Researcher: The target is a heme-binding protein from Pseudomonadota: MMTLTLEQARRAVDCALELADTRYTQRPLSAAVCDAHGELLSFARMDNAKLLTIELTQRKARTSSRLGCTTQAFLQRLQKESLDISYFADPRFTALPGGVPILHNGKCLGAVAVGGLSAQEDHDAAMAVAECLLKEIAE

The starting antibody Fv, numbered sequentially along its heavy (H:) and light (L:) chains, is: VH: QVQLVQSGAEVKKPGSSVKVSCKASGGNFLYSLFSWVRQAPGQGLEWMGGIFPVDGVTNYAQKFQGRVTITADESSAYMELSSLRSEDTAVYYCATFKYRVDNTADNYWGQGTLVTVSS VL: DIQMTQSPSTLSASVGDRVTITCRASQNIFDYLAWYQQKPGKAPNLLIYKASNLQTGVPSRFSGSGSGTEFTLTISSLQPDDLATYYCQQLLFGPTFGQGTKVEVK

Modeller: Every structure and every effect on binding here comes from computation rather than experiment.

Researcher: What happens with H:Phe52 to Tyr and L:Phe93 to Trp?

Modeller: Predicted affinity rises, and this variant becomes the running best. In CDR-H2, H:Phe52 lay against target Met127. Tyrosine keeps that contact, adds His123 and hydrogen-bonds to Asp124, all on one target helix. In CDR-L3, tryptophan rests on target Gln120 as phenylalanine did, while L:Leu91 gains a backbone hydrogen bond to Arg23. The added hydroxyl plausibly helps, but the two changes share the credit.

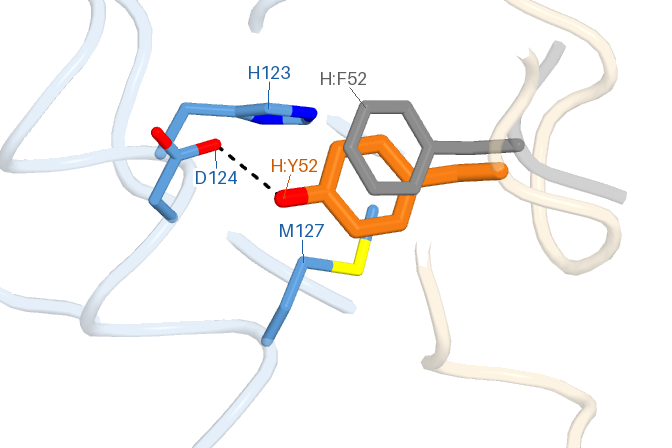
H:Phe52 to Tyr beside target His123, Asp124 and Met127, with the old side chain gray, the new one orange and target residues blue. Throughout, dashed lines are the polar contacts of just the one model drawn; only those that persist from model to model count as bonds in the text.

Researcher: How about H:Ser32 to Ala, H:Tyr52 to Phe, L:Phe30 to Asp and L:Trp93 to Phe?

Modeller: That comes out behind in the prediction. H:Phe52 keeps target Met127 but loses His123 and the bond to Asp124, and L:Phe93 has no stable contact. H:Ala32 gives up a faint touch on target Glu131. In CDR-L1, a ring against target Arg27 becomes a negative charge near Glu121. Both the lost contacts and repulsion could contribute.

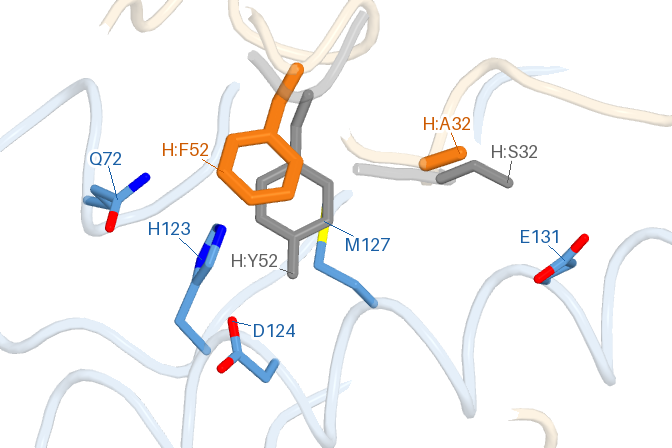
H:Tyr52 to Phe and H:Ser32 to Ala, with target Gln72, His123, Asp124, Met127 and Glu131.

Researcher: And H:Leu30 to Phe, H:Asp55 to Ala, L:Phe30 to Leu and L:Tyr32 to Leu?

Modeller: Predicted affinity falls sharply, and the antibody cannot be placed reliably. Previously, H:Leu30 grazed target Leu103, H:Asp55 hydrogen-bonded to Thr70, L:Phe30 met Arg27, and L:Tyr32 lay against Arg23 and Tyr24. Alanine cannot make that bond and the leucines lack aromatic faces, but no single cause can be identified.

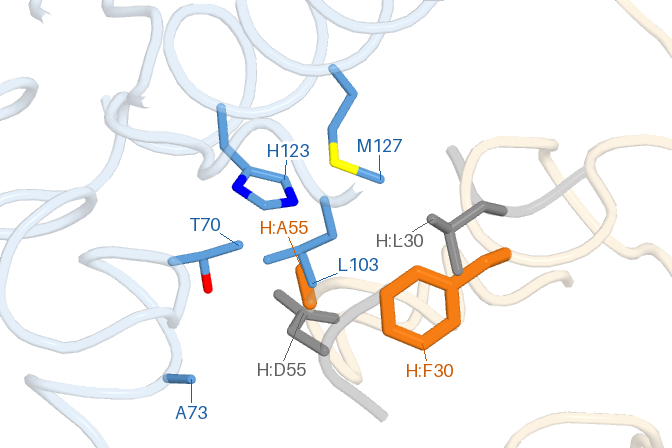
H:Asp55 to Ala and H:Leu30 to Phe, with target Thr70, Ala73, Leu103, His123 and Met127.

Researcher: What do H:Asn28 to Gln and H:Val54 to Ile do?

Modeller: Predicted affinity is about the same, so the running best stays. The longer glutamine in CDR-H1 settles against target Glu131 and Leu134, which asparagine only brushed. Isoleucine extends valine's contact with target Met127 to Pro101 and Leu103, while H:Tyr31 loses Glu131. This hydrophobic patch seems to have room for a larger side chain, though the pair brings no net gain.

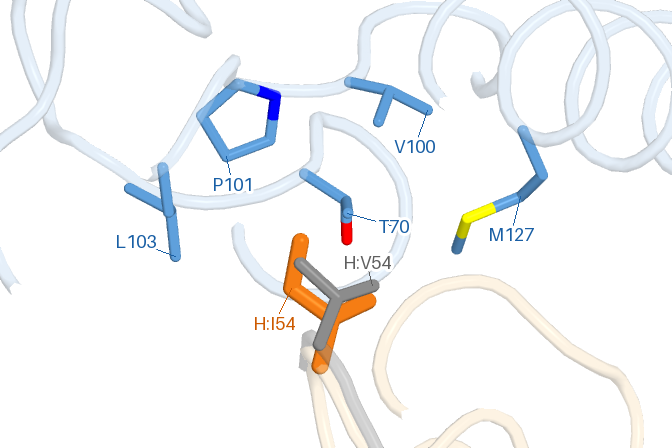
H:Val54 to Ile, with target Thr70, Val100, Pro101, Leu103 and Met127.

Researcher: What about H:Asp55 to Leu with L:Leu92 to Val?

Modeller: Predicted affinity is far lower, with no dependable binding position. Leucine is close to aspartate in size but cannot hydrogen-bond to Thr70 in the target's loop. That suggests the site wants a polar partner, although the light-chain change also shortens a side chain that rested on target Glu121.

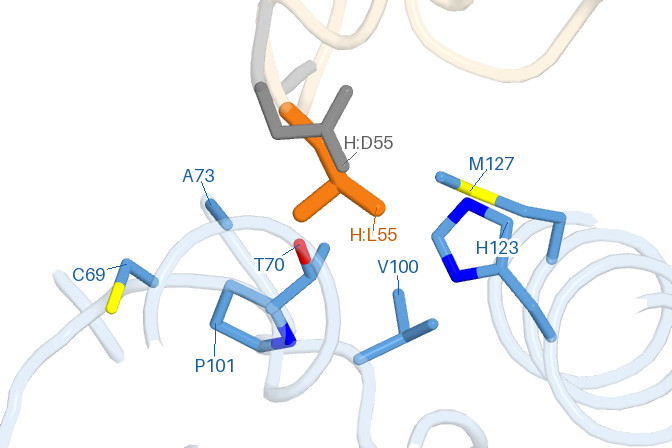
H:Asp55 to Leu, laid onto the earlier design's pose, with target Cys69, Thr70, Ala73, Val100, Pro101, His123 and Met127.

Researcher: How does a variant with H:Tyr31 to Glu, H:Tyr52 to Lys, H:Tyr99 to Ala and L:Lys50 to Leu fare?

Modeller: It comes out far behind in the prediction and binds in a different pose. H:Tyr31 had nestled among target Val100, Met127, Ala130, Glu131 and Leu134, hydrogen-bonding to the backbone of Pro101 and Leu103. Glutamate finds no lasting partner. H:Lys52 leaves the helix for a salt bridge with target Asp84 and a hydrogen bond to Ser86. H:Ala99 trades target Arg23 for a glancing contact with Ala89, and L:Leu50 trades a bond to Thr22's backbone for contact with Pro91. The new contacts apparently cannot replace the old ones.

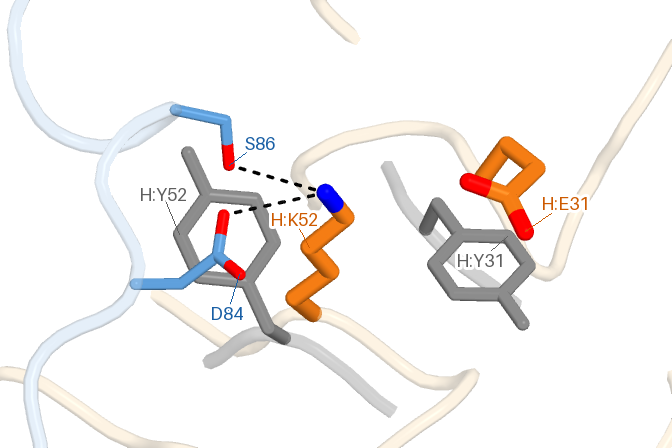
H:Tyr31 to Glu and H:Tyr52 to Lys, with the earlier binder laid onto the variant's pose and target Asp84 and Ser86 drawn.

Researcher: And H:Asn28 to Arg, H:Tyr31 to Asn, H:Tyr99 to Lys and H:Arg100 to Ser?

Modeller: Predicted affinity decreases greatly, and the model settles on no trustworthy arrangement. Serine removes a positive charge near target Lys135, but H:Tyr99's ring against Arg23 goes too, and arginine puts a charge where H:Asn28 skimmed Glu131 and Leu134. Asparagine at H:31 is probably too short and polar to fill tyrosine's largely hydrophobic site, though it is only one of four suspects.

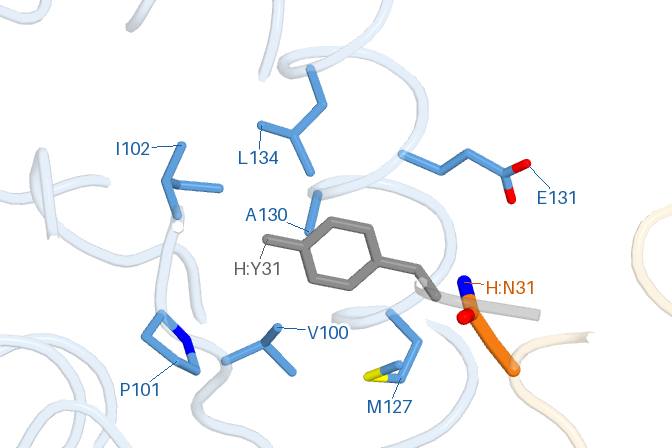
H:Tyr31 to Asn, with target Val100, Pro101, Ile102, Met127, Ala130, Glu131 and Leu134.

Researcher: What comes of H:Arg100 to Lys and L:Leu91 to Gln?

Modeller: Predicted affinity holds roughly level, and neither is kept. Lysine in CDR-H3 still leaves a positive charge near target Lys135. At L:91, the backbone hydrogen bond to target Arg23 fades to a light touch, which suggests that bond matters little.

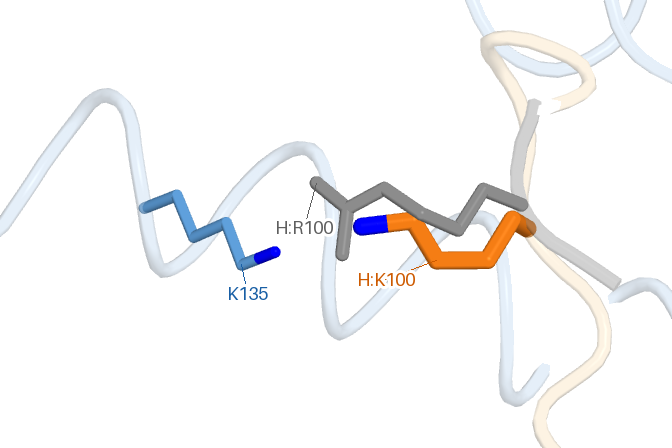
H:Arg100 to Lys, with target Lys135.

Researcher: Suppose H:Arg100 to Lys and L:Leu91 to Gln come with H:Asn103 to Gly and L:Asn53 to Ser?

Modeller: Predicted affinity increases, and all four enter the running best. H:Lys100 now brushes target Leu19 and Thr22 instead of sitting near Lys135, and L:Gln91 again just touches Arg23. H:Gly103 retains little of asparagine's contact with target Thr22, while L:53, in CDR-L2, has no steady partner before or after. The first pair was neutral alone, so the gain probably depends on the glycine, the serine or both. Glycine may let CDR-H3 settle more comfortably, but the contacts leave this uncertain.

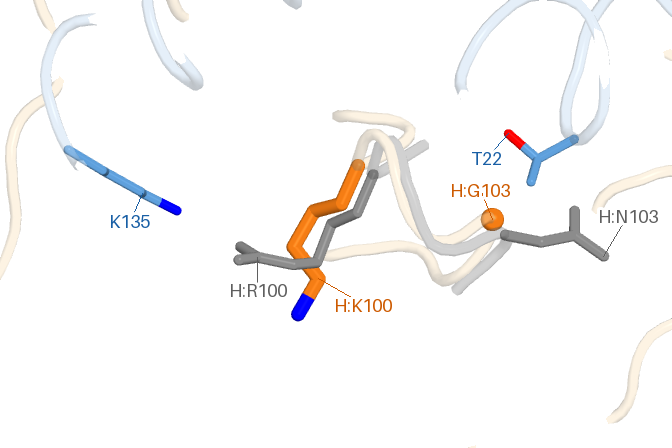
H:Arg100 to Lys and H:Asn103 to Gly, with target Thr22 and Lys135.

Researcher: What does H:Val57 to Ala do alone?

Modeller: Predicted affinity is higher, making this the running best. Valine pressed against target Gln72 and Ala73, whereas alanine only skims Ala73 and Gln76, and the pose shifts. H:Asp55 trades packing on target Thr70 for Cys69 and adds a hydrogen bond to Thr70's backbone. The backbone of H:Thr58 bonds to target Gln76. The smaller side chain probably lets CDR-H2 seat better. H:Tyr52 loses target His123 and its bond to Asp124, so those appear dispensable in this pose.

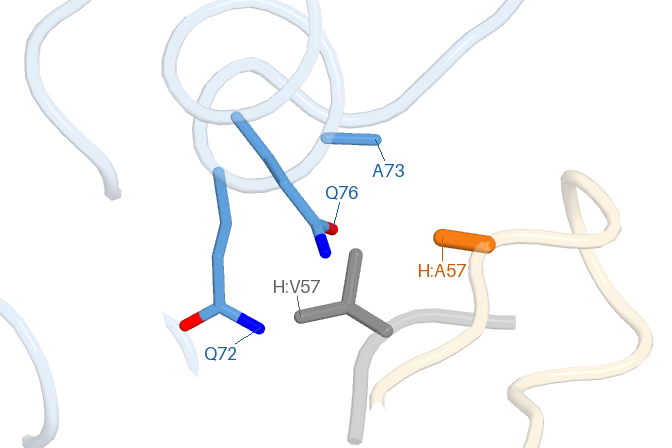
H:Val57 to Ala, with target Gln72, Ala73 and Gln76.

Researcher: How about H:Tyr99 to Met and L:Leu92 to Phe?

Modeller: Predicted affinity falls, so both are dropped. H:Tyr99 rested on target Asp124, and flexible methionine reaches Leu19, Arg23 and Tyr24 as well. L:Phe92 meets target Gln120 as leucine did. However, H:Thr58 loses its bond to target Gln76, and H:Val101 exchanges Val129 for Leu19. Extra contacts at one position may be outweighed by disturbance elsewhere.

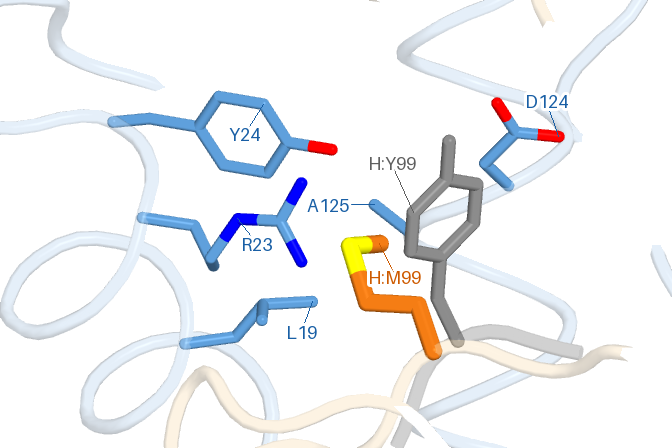
H:Tyr99 to Met, with target Leu19, Arg23, Tyr24, Asp124 and Ala125.

Researcher: And H:Leu30 to Tyr with H:Tyr31 to Leu?

Modeller: Predicted affinity is much lower. The pose moves, and neither new residue keeps a stable contact. H:Leu30 had only grazed target Leu103 and Leu134, so the larger loss is probably H:Tyr31's packing and its bonds to the target backbone. Leucine is hydrophobic but lacks the reach and the hydroxyl, and a tyrosine next door does not compensate. H:Val54, H:Tyr99 and H:Val101 also lose contacts.

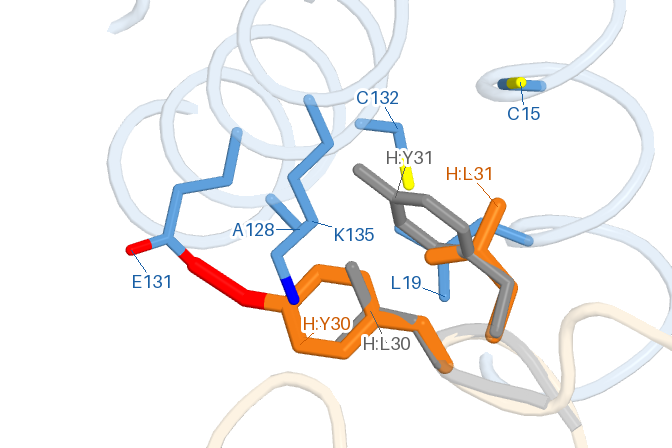
H:Tyr31 to Leu and H:Leu30 to Tyr, with the earlier binder laid onto the variant's pose and target Cys15, Leu19, Ala128, Glu131, Cys132 and Lys135 drawn.

Researcher: What about H:Tyr52 to Glu, H:Val54 to Met, H:Asp55 to Glu and H:Asn59 to Phe?

Modeller: This variant comes out far behind in the prediction. H:Glu55 preserves the hydrogen bonds to target Thr70, and H:Met54 adds Pro101 to valine's contacts. H:Glu52 bonds to target Gln72 and His123, but gives up Met127 and puts a negative charge near Asp124, a plausible cost. H:Phe59 loses asparagine's faint contact with target Gln76, and H:Thr58's bond there also disappears.

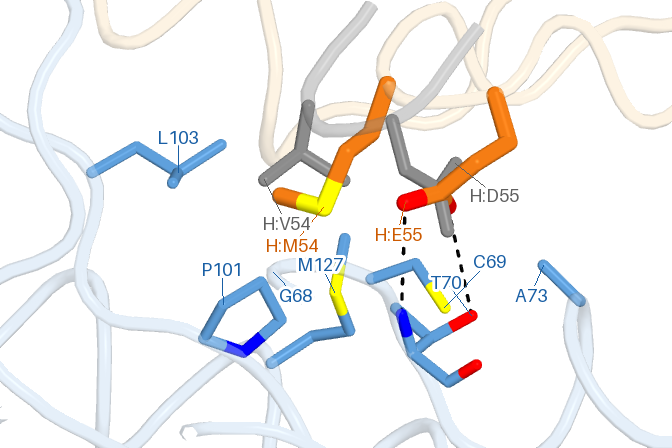
H:Asp55 to Glu and H:Val54 to Met, with target Gly68, Cys69, Thr70, Ala73, Pro101, Leu103 and Met127.

Researcher: What follows from H:Gly103 to Asn and L:Ser53 to Thr?

Modeller: Predicted affinity decreases steeply. Glycine brushed target Leu19 and Arg23, whereas asparagine presses on Thr22 and Arg23. L:Ser53 had by now formed a hydrogen bond to target Arg23, which threonine lacks. L:Tyr32 and L:Trp93 also lose their bonds to target Gln120, and H:Tyr99 leaves Asp124. Added bulk near Arg23 may unseat neighbouring loops, though either change could be responsible.

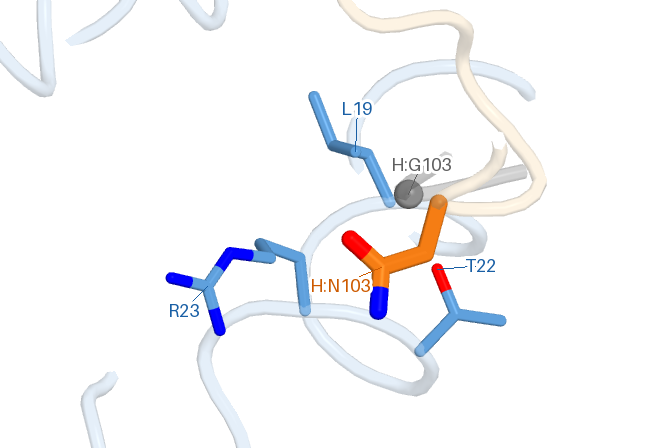
H:Gly103 to Asn, with target Leu19, Thr22 and Arg23.

Researcher: Which design is best overall?

Modeller: The one carrying H:Tyr52, H:Ala57, H:Lys100, H:Gly103, L:Ser53, L:Gln91 and L:Trp93. Its predicted affinity is far higher than the start's, and its interface is confidently modelled: VH: QVQLVQSGAEVKKPGSSVKVSCKASGGNFLYSLFSWVRQAPGQGLEWMGGIYPVDGATNYAQKFQGRVTITADESSAYMELSSLRSEDTAVYYCATFKYKVDGTADNYWGQGTLVTVSS VL: DIQMTQSPSTLSASVGDRVTITCRASQNIFDYLAWYQQKPGKAPNLLIYKASSLQTGVPSRFSGSGSGTEFTLTISSLQPDDLATYYCQQQLWGPTFGQGTKVEVK

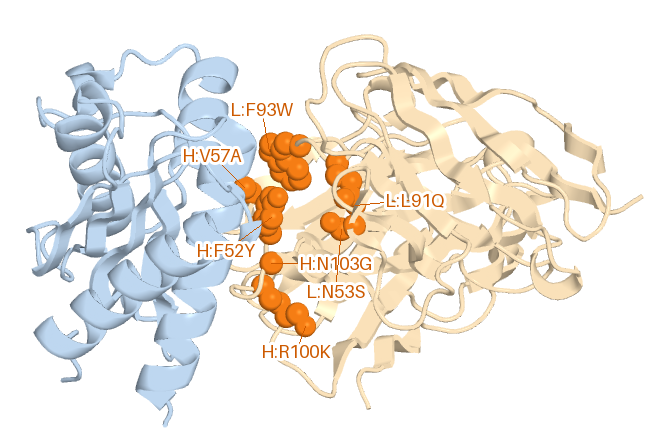
The whole final complex, with the target pale blue, the binder pale orange and side chains that differ from the start as orange spheres.

Researcher: What does this target want from a binder?

Modeller: The predictions favor hydrophobic cover around target Met127, edged with hydrogen bonds. Keep tyrosine at H:31 to fill the site beside Val100 and bond to the target strand, with an aromatic at H:52 and a modest hydrophobic residue at H:54. H:Asp55 suits target Thr70, H:Lys98 pairs with Glu131, and H:Val101 fits among Cys15, Ala128, Val129 and Cys132. Around target Gln120, Glu121 and Asp124, the favored partners are H:Tyr99, L:Tyr32, L:Leu92 and L:Trp93, with L:Lys50 supplying a salt bridge.

They also favor small residues: alanine at H:57, the only change isolated, and less certainly glycine at H:103 and serine at L:53. On the evidence of combined changes, avoid replacing H:Tyr31, putting a charge at H:52, making H:55 nonpolar or adding bulk near target Arg23.